Target, prefoldin subunit 1 from Rhodosorus marinus: MSKLDKATVDQVMELGNRVNEIRRHLSQITMQLQNAERERAIARLSLNHLDQLPETTNTFKPVGKMFVLEDKEGLKQQLNESMKQSAEDSAAKASLRDQFVAKLKENEAQVEELTAQLQKQSDGSSSK

Starting binder, a nanobody: QVQLVESGGGLVQAGDSLTLSCAASGRTSSLNAMGWFRQHPGKEREFVASIIWSVGITYYADSVKGRFTISRDDVKNMVYLQMNSLKPEDTAVYYCAAWGPGSFGVRESEYDYWGQGTQVTVSS

Backbone model:
Amino acid sequence: MSKLDKATVDQVMELGNRVNEIRRHLSQITMQLQNAERERAIARLSLNHLDQLPETTNTFKPVGKMFVLEDKEGLKQQLNESMKQSAEDSAAKASLRDQFVAKLKENEAQVEELTAQLQKQSDGSSSK
Amino acid sequence: QVQLVESGGGLVQAGDSLTLSCAASGRTSSLNAMGWFRQHPGKEREFVASIIWSVGITYYADSVKGRFTISRDDVKNMVYLQMNSLKPEDTAVYYCAAWGPGSFGVRESEYDYWGQGTQVTVSS
Repeated sequence: MSKLDKATVDQVMELGNRVNEIRRHLSQITMQLQNAERERAIARLSLNHLDQLPETTNTFKPVGKMFVLEDKEGLKQQLNESMKQSAEDSAAKASLRDQFVAKLKENEAQVEELTAQLQKQSDGSSSK
Repeated sequence: QVQLVESGGGLVQAGDSLTLSCAASGRTSSLNAMGWFRQHPGKEREFVASIIWSVGITYYADSVKGRFTISRDDVKNMVYLQMNSLKPEDTAVYYCAAWGPGSFGVRESEYDYWGQGTQVTVSS
């Protein structure tokens, strides 16, 4: 068995751990973005249904384990504000997701390069 | 389970630089990110900057991009905010904040732990 450079082996291990952490964060933020899109789609459908109801229709919203009476225009305003806030959050998270993707690609390229260096060390030691 | 203590605030003149520090103690291994918020008098807290602990990815509010830099010291469990080219509108109480898994947002309700705040005053 040839002796591999310990510093390079340690670098590959550390980069591998970092790649795993980045993938975990990327999976989480992607799921959060998808859930937010789904929630906004539901809110949009709710707004369409509210627009078709008579002006005097009473509606209820959940407040903890209770429901409270809310008029149609109040509920529409709450939905619109929630959708605006959700869209702003998603924009920030999309920017972070793009940074995670870029960092992942950078680290994967480094792992590939360092792994090639280790292969040369092994080949050089054993082929002679 | 995590305690955050800010330091480095003070009174400075417009154009000056100032560095804020945040010391984290307790169960810090569970933290996902740390960052800074600020609160102007009579207003809600607003996001300033954050750093994702494990990978060093940073995010800044538009109002401070290019002027402020967030960084960390893993050995000391410290996060720093270097504030350059300070303006009177940067006058606020600055809060260190931290959050664990499951949140990447920029809203104060997404942060699990908060410091007590440090005052930064920038005179014109």

Every structure and every binding outcome here is a computer estimate drawn from modelled interfaces; nothing has been measured, and whether any of these designs really binds is unknown. Residues are numbered sequentially along each chain.

The modelled site lies on helices of the target. One stretch contributes Glu21, Ile22, His25, Gln28, Ile29 and Gln32; another runs from Gln85 to Lys103 and includes Asp89, Ala92, Lys93, Leu96, Gln99 and Phe100. Greasy side chains therefore sit among charged and polar ones. The starting binder meets this surface with two loops, CDR2 and CDR3. In CDR2, Ile52 and Ile57 both rest on the target's Phe100, while Tyr59 covers Ala92 and Leu96. In CDR3, Phe104 spans His25 to Gln32 and also meets Phe100, and Arg107 forms salt bridges with Glu88 and Asp89.

The first reference is the starting binder. A candidate replaces it only if it is predicted to do better.

## Candidate 1

Q: Asn32, in the binder's CDR1, makes only slight contact with the target's His25. Statement: Asn32Gly would impair recognition of the target. True?

A: Not true; recognition is predicted to stay about the same, and the reference is kept. Gly32 has no lasting contact with the target. Since asparagine was doing little there, removing its side chain probably costs little.

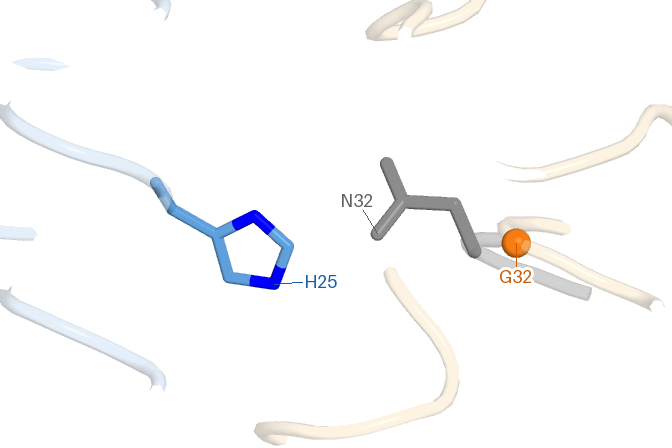
Close-up of Asn32Gly near the target's His25, with the old side chain in gray, the new one in orange and the target in blue. Here and below, any dashes link polar atoms that lie close in one sampled model; a bond that most other predictions lack is treated as absent in the text.

## Candidate 2

Q: Three mutations arrive together, Ile52Gln/Tyr59Asn/Phe104Leu. In the reference, Ile52 contacts the target's Phe100, Tyr59 lies on Ala92 and Leu96, and Phe104 touches His25, Gln28, Ile29, Gln32 and Phe100. Hypothetically, would this trio make the binder worse at binding the target or better?

A: Worse, by prediction, so the reference stays. The model cannot place this variant reliably, and no new contacts can be read from it. A likely reason is that the trio gives up two aromatic rings and a greasy side chain at a largely apolar patch, though nothing here shows which loss matters most.

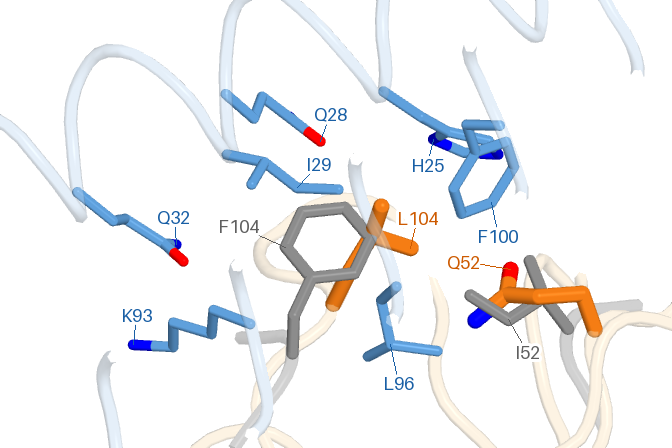
Close-up of Phe104Leu and Ile52Gln, with target residues including His25, Ile29, Leu96 and Phe100.

## Candidate 3

Q: Phe104, in CDR3, still lies against the target's His25, Gln28, Ile29, Gln32 and Phe100. If you have time, could you check whether Phe104Tyr gives the target a stronger partner than the reference?

A: Yes, a stronger partner is predicted, and this candidate becomes the reference. Tyr104 stays against His25, Gln28 and Ile29, reaches Lys93, and hydrogen-bonds to His25 and Gln28. Elsewhere, the backbone of the binder's Val106 gains a hydrogen bond to Asp89. Tyrosine probably helps by keeping the aromatic ring while adding a hydroxyl that suits the polar residues nearby.

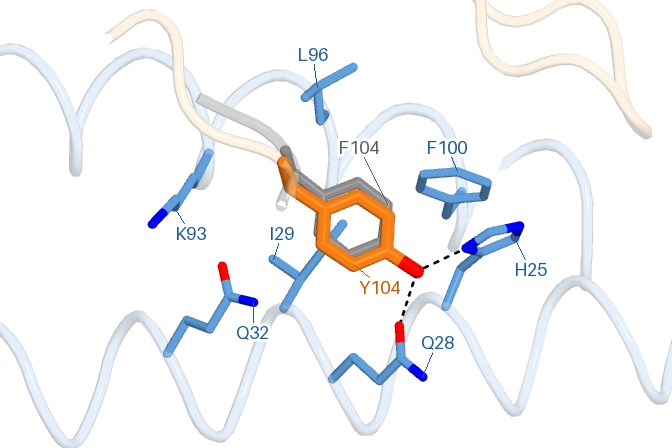
Close-up of Phe104Tyr, with target residues including His25, Gln28, Ile29 and Lys93.

## Candidate 4

Q: Glu110, in CDR3, sits near the target's Asp89, which carries the same charge, but also forms a salt bridge with Lys93. Is the effect of Glu110Leu on affinity positive, negative, or null?

A: Negative, according to the prediction; the reference is unchanged. Leu110 finds no lasting contact. Three other interactions disappear: the backbone hydrogen bonds from Thr58 to Gln99 and from Val106 to Asp89, and the contact between Tyr59 and Ala92. Losing the charge that pairs with Lys93 seems to cost more than is gained by easing the repulsion from Asp89.

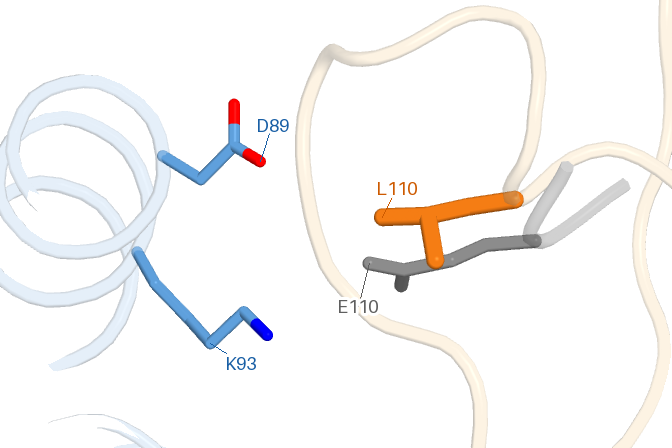
Close-up of Glu110Leu beside the target's Asp89 and Lys93.

## Candidate 5

Q: Tyr59, in CDR2, rests on the target's Ala92, Ser95 and Leu96. Does the Tyr59Leu variant still hold onto the target as well as before?

A: No, it is expected to hold on less well, and the reference stands. The variant's position on the target is too uncertain to list contacts for Leu59. Leucine is greasy too, so apolar character alone does not seem to be enough; the larger aromatic side chain probably covers this patch better.

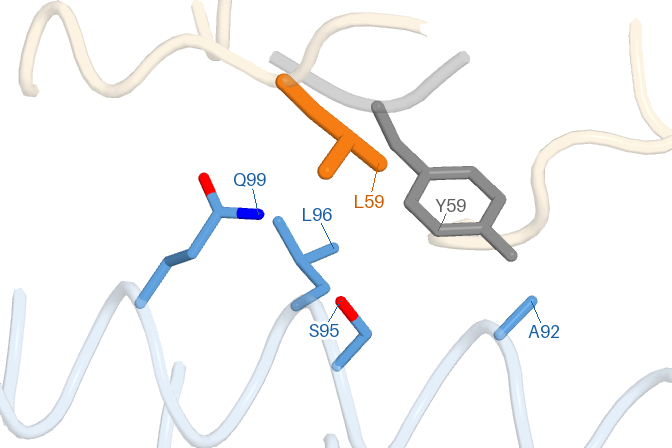
Close-up of Tyr59Leu, with the target's Ala92, Ser95, Leu96 and Gln99.

## Candidate 6

Q: Ile57, in CDR2, contacts the target's Gln99, Phe100 and Lys103. Explain how Ile57Thr changes binding to the target.

A: It boosts binding, the model predicts, and the variant becomes the reference. Thr57 touches the same three residues. Around it, the binder's Ile52 gains contact with Leu96, Val55 with Lys103, and Tyr59 with Ala91. Threonine is smaller and more polar than isoleucine, which may suit a spot where Gln99 and Lys103 flank Phe100.

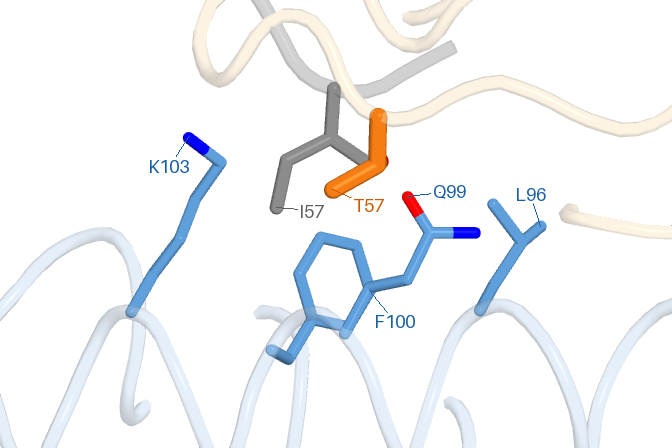
Close-up of Ile57Thr, with the target's Leu96, Gln99, Phe100 and Lys103.

## Candidate 7

Q: Ile52, in CDR2, now touches both Leu96 and Phe100 on the target. Statement: Ile52Val would impair recognition of the target. True?

A: True, recognition is predicted to be impaired, so the reference is kept. Val52 still meets Phe100 and picks up His25, but loses Leu96. Two contacts elsewhere also go, Tyr59 with Ala91 and Tyr104 with Lys93. Valine is slightly smaller than isoleucine, and probably covers less of the greasy surface.

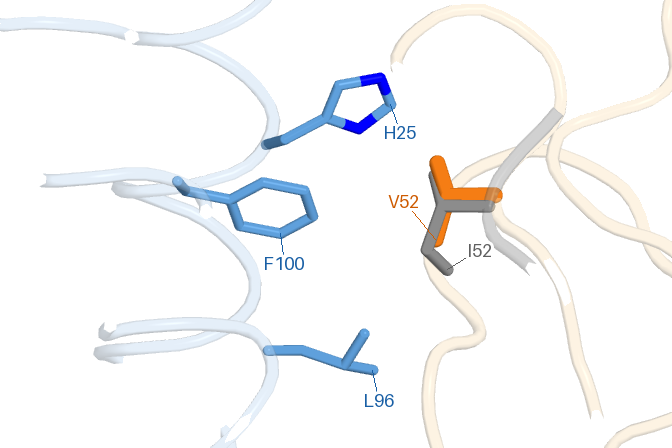
Close-up of Ile52Val, with the target's His25, Leu96 and Phe100.

## Candidate 8

Q: The next set is Asn32Leu/Val55Thr/Ser103Gly. Asn32 grazes the target's His25, Val55 lies on Phe100 and Lys103, and Ser103 lightly touches Gln32. Hypothetically, would these mutations make this binder worse at binding the target or better?

A: Worse, and by a wide margin in the prediction. The reference is untouched. No dependable placement emerges for the variant, so its new contacts are unknown. Val55Thr puts a more polar side chain beside Phe100, which may contribute, but the three mutations were not separated.

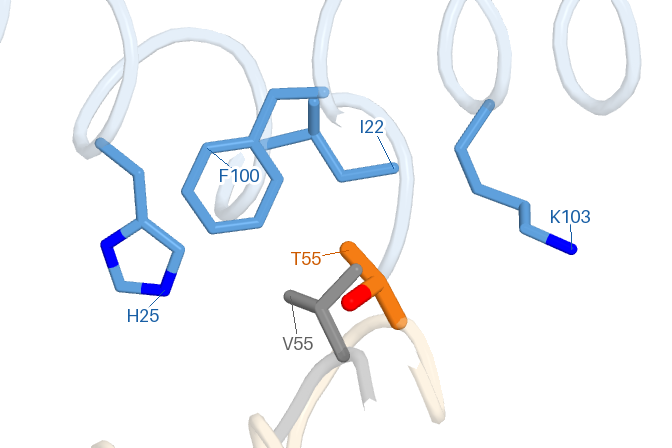
Close-up of Val55Thr, with the target's Ile22, His25, Phe100 and Lys103.

## Candidate 9

Q: Ile52Leu/Tyr59Val/Gly105Ser changes three places at once. Ile52 contacts the target's Leu96 and Phe100, Tyr59 contacts Ala91, Ala92 and Ser95, and Gly105 lightly meets Asp89 and Lys93. If you have time, could you check whether this gives the target a stronger partner than the reference?

A: No, a much weaker one is predicted, and the reference remains. The modelled interface is too unsettled to describe. Tyr59Val removes an aromatic ring, as the unfavorable Tyr59Leu did, so that loss is a plausible part of the trouble; the shares of the other two cannot be told.

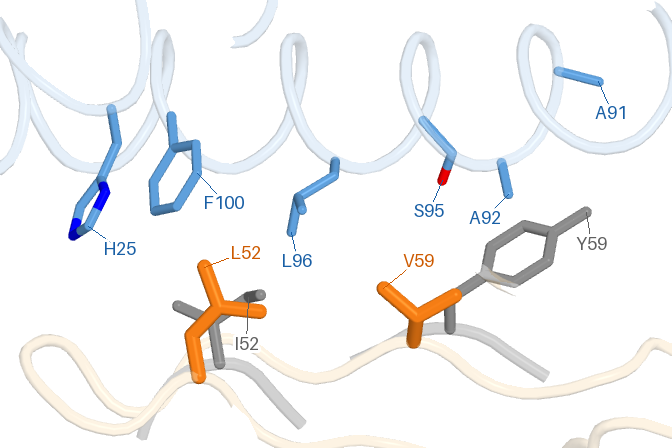
Close-up of Tyr59Val and Ile52Leu, with target residues including Ala91, Ala92, Leu96 and Phe100.

## Candidate 10

Q: Consider Thr57Ser/Tyr104Glu/Arg107His. Thr57 touches the target's Gln99, Phe100 and Lys103. Tyr104 hydrogen-bonds to His25 and Gln28 and also lies against Ile29, Lys93 and Phe100. Arg107 rests on Asp89. Is the effect on affinity positive, negative, or null?

A: Strongly negative, as predicted, and the reference does not change. The variant has no trustworthy placement on the target. Tyr104Glu trades an aromatic ring for a charged side chain among partly greasy neighbors, while Arg107His weakens the positive charge facing Asp89. Either could hurt, and the combination does not say which.

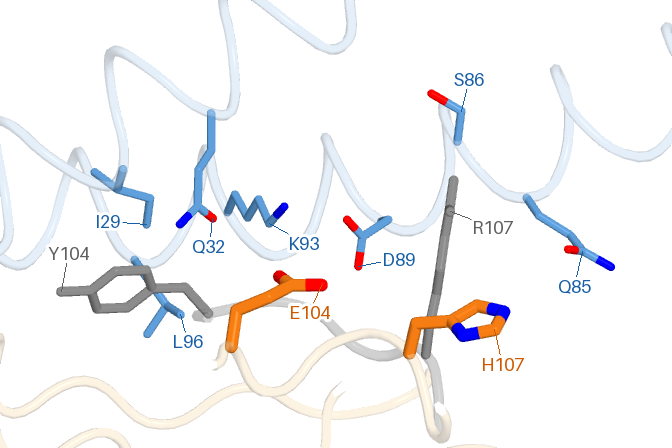
Close-up of Tyr104Glu and Arg107His, laid onto the earlier design's pose, with target residues including Ile29, Asp89 and Lys93.

## Candidate 11

Q: Here Tyr104 changes alone. It hydrogen-bonds to the target's His25 and Gln28 and covers both, along with Ile29, Lys93 and Phe100. Does the Tyr104His variant still hold onto the target as well as before?

A: No, it is predicted to hold on far less well, and the reference is retained. Where His104 would settle is unclear. Histidine has a ring, but a smaller and more polar one, and it probably cannot cover the same mix of residues.

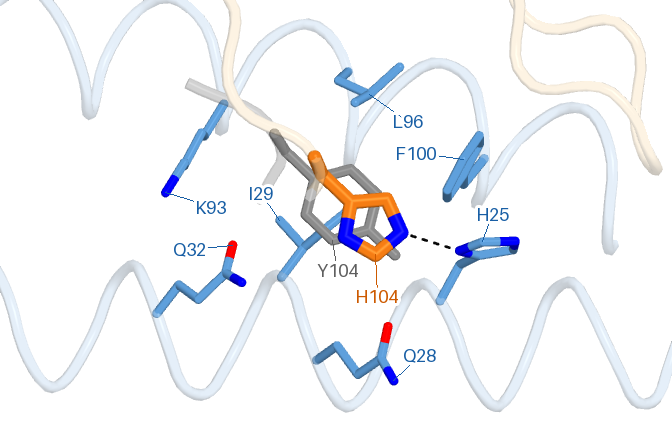
Close-up of Tyr104His, with target residues including His25, Gln28, Ile29 and Phe100.

## Candidate 12

Q: Val55Leu/Thr57Leu/Tyr104Phe alters both loops. Val55 contacts the target's Phe100 and Lys103; Thr57 contacts those two and Gln99; Tyr104 has the hydrogen bonds and broad contacts just described. Explain how this set changes binding to the target.

A: It erodes binding severely, the prediction says, and the reference holds its place. The model settles on no clear arrangement. Tyr104Phe removes the hydroxyl whose arrival accompanied an earlier gain, so it may be part of the cause, but two added leucines prevent a firm assignment.

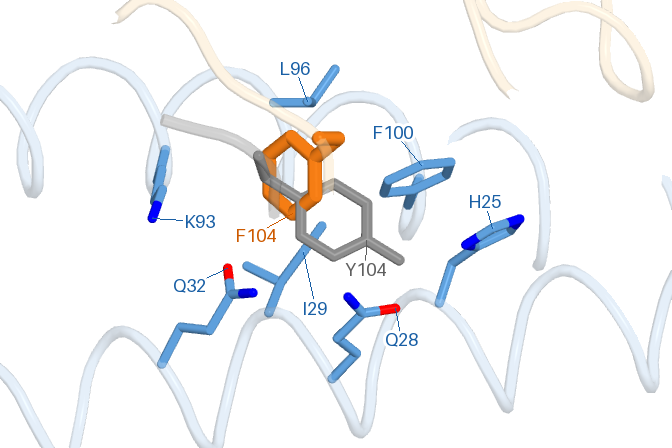
Close-up of Tyr104Phe, with target residues including His25, Gln28, Ile29 and Phe100.

## Candidate 13

Q: Val106, in CDR3, lies against the target's Asp89 and hydrogen-bonds to it through its backbone. Statement: Val106Leu would impair recognition of the target. True?

A: True, recognition is predicted to be greatly impaired; the reference stays. No reliable contacts can be given for Leu106. Both residues are apolar, so the extra bulk of leucine is the likelier problem, though the contacts alone do not explain so large a drop.

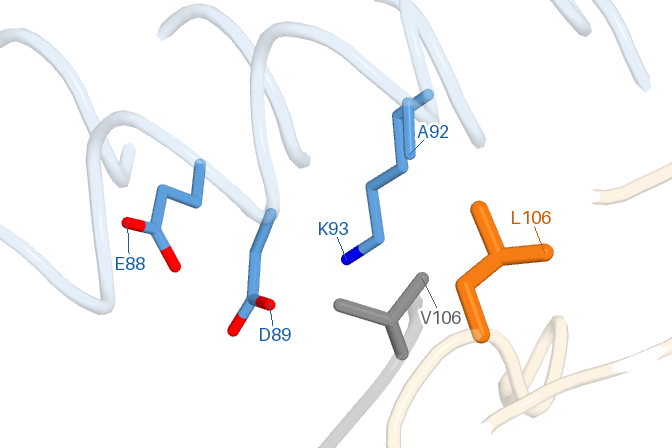
Close-up of Val106Leu, with the target's Glu88, Asp89, Ala92 and Lys93.

## Candidate 14

Q: Asn32Gln/Ala33Gly/Ser54Asn joins two CDR1 mutations to one in CDR2. Asn32 only grazes the target's His25, Ala33 has no lasting contact, and Ser54 hydrogen-bonds to Glu21 and His25. Hypothetically, would the set make this binder worse at binding the target or better?

A: Better, by prediction, and the set is carried forward as the new reference. Gln32 now lies against His25, Gly33 touches nothing steadily, and Asn54 keeps its hydrogen bond to Glu21 but not the one to His25. Tyr104 gains a hydrogen bond to the backbone of His25 and contact with Gln32 of the target; Val106 gains Ala92. In exchange, Tyr59 loses Ala91, Tyr104 loses Lys93, and Val106 loses its backbone hydrogen bond to Asp89. The longer glutamine may help by reaching His25, but the credit belongs to the set.

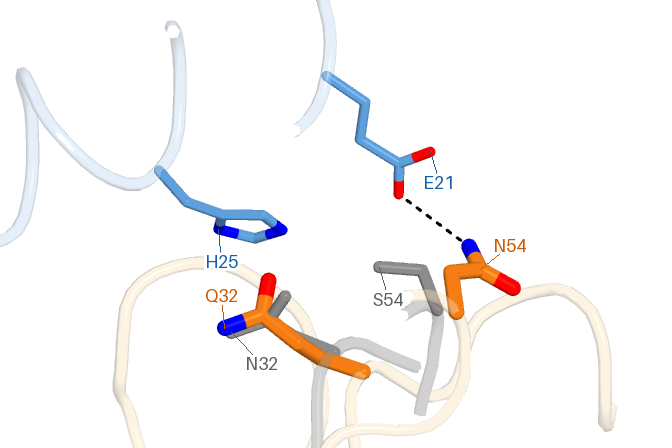
Close-up of Ser54Asn and Asn32Gln, with the target's Glu21 and His25.

## Candidate 15

Q: Glu108, in CDR3, has no lasting contact with the target. If you have time, could you check whether Glu108Arg gives the target a stronger partner than the reference?

A: No, an equivalent one is predicted, so the reference is kept. Arg108 makes no steady contact either. Even a reversal of charge seems to matter little at a position this detached from the target.

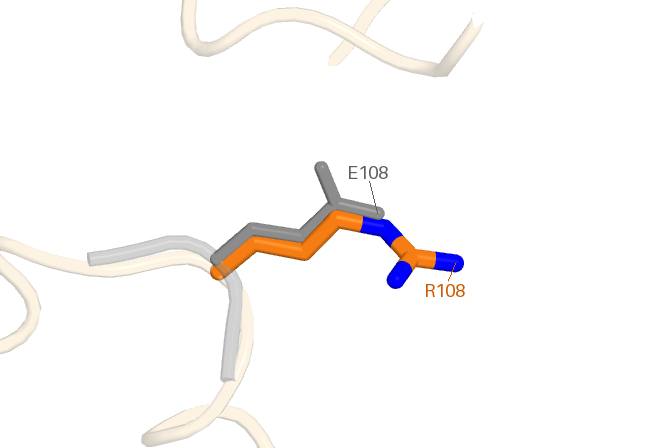
Close-up of Glu108Arg, where no target residue is close enough to be drawn.

## Candidate 16

Q: Trp53, in CDR2, has no lasting contact with the target. Is the effect of Trp53Arg on affinity positive, negative, or null?

A: Positive, the model predicts, and the variant becomes the reference. Arg53 makes only slight contact with Glu21, and the neighboring Val55 now touches Glu21 as well. A positive charge near a negative one is a reasonable explanation, but contacts this light leave much of the gain unexplained.

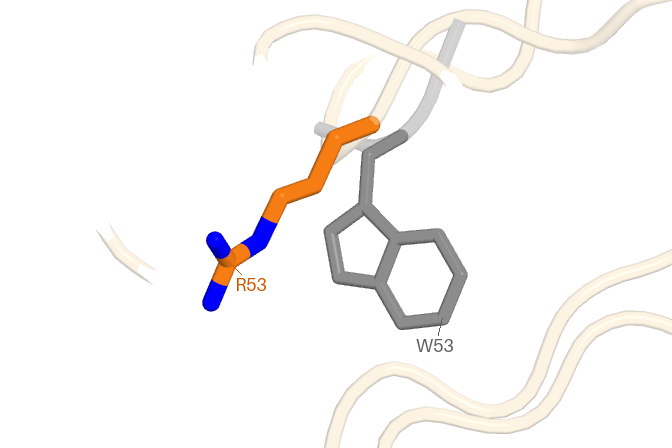
Close-up of Trp53Arg, where no target residue is close enough to be drawn.

## The best design and its lessons

The last reference is the overall best, predicted to be far better than the start. It carries Asn32Gln, Ala33Gly, Trp53Arg, Ser54Asn, Ile57Thr and Phe104Tyr.

Final binder: QVQLVESGGGLVQAGDSLTLSCAASGRTSSLQGMGWFRQHPGKEREFVASIIRNVGTTYYADSVKGRFTISRDDVKNMVYLQMNSLKPEDTAVYYCAAWGPGSYGVRESEYDYWGQGTQVTVSS

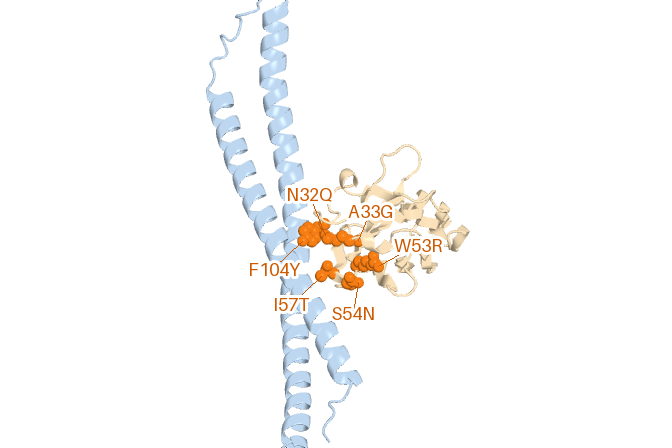
The whole final complex, with the target in pale blue, the binder in pale orange and the side chains that differ from the start as orange spheres.

What does this target want from a binder? The predictions favor a large aromatic side chain with a hydroxyl at position 104, where tyrosine both covers the surface and hydrogen-bonds to His25 and Gln28. Phenylalanine ranked lower when compared directly, and histidine much lower. Tyrosine also looks best at 59, beside Ala92 and Ser95; leucine alone was worse.

Position 52 favors isoleucine against Leu96 and Phe100, since even valine cost something. Position 106 favors valine, and the bulkier leucine is best avoided. At 57, threonine beat isoleucine next to Gln99, Phe100 and Lys103; serine and leucine appeared there only in losing combinations, so their own effects remain open. The same doubt covers changes to Val55, which touches Phe100 and Lys103.

Charge should match the surface. Glu110 appears worth keeping for Lys93, and Arg107 plausibly matters for Asp89, though it was changed only alongside others. Arginine at 53, near Glu21, is favored. Glutamine at 32, glycine at 33 and asparagine at 54 are supported only as a set. Position 108 seems free to vary, at least between glutamate and arginine.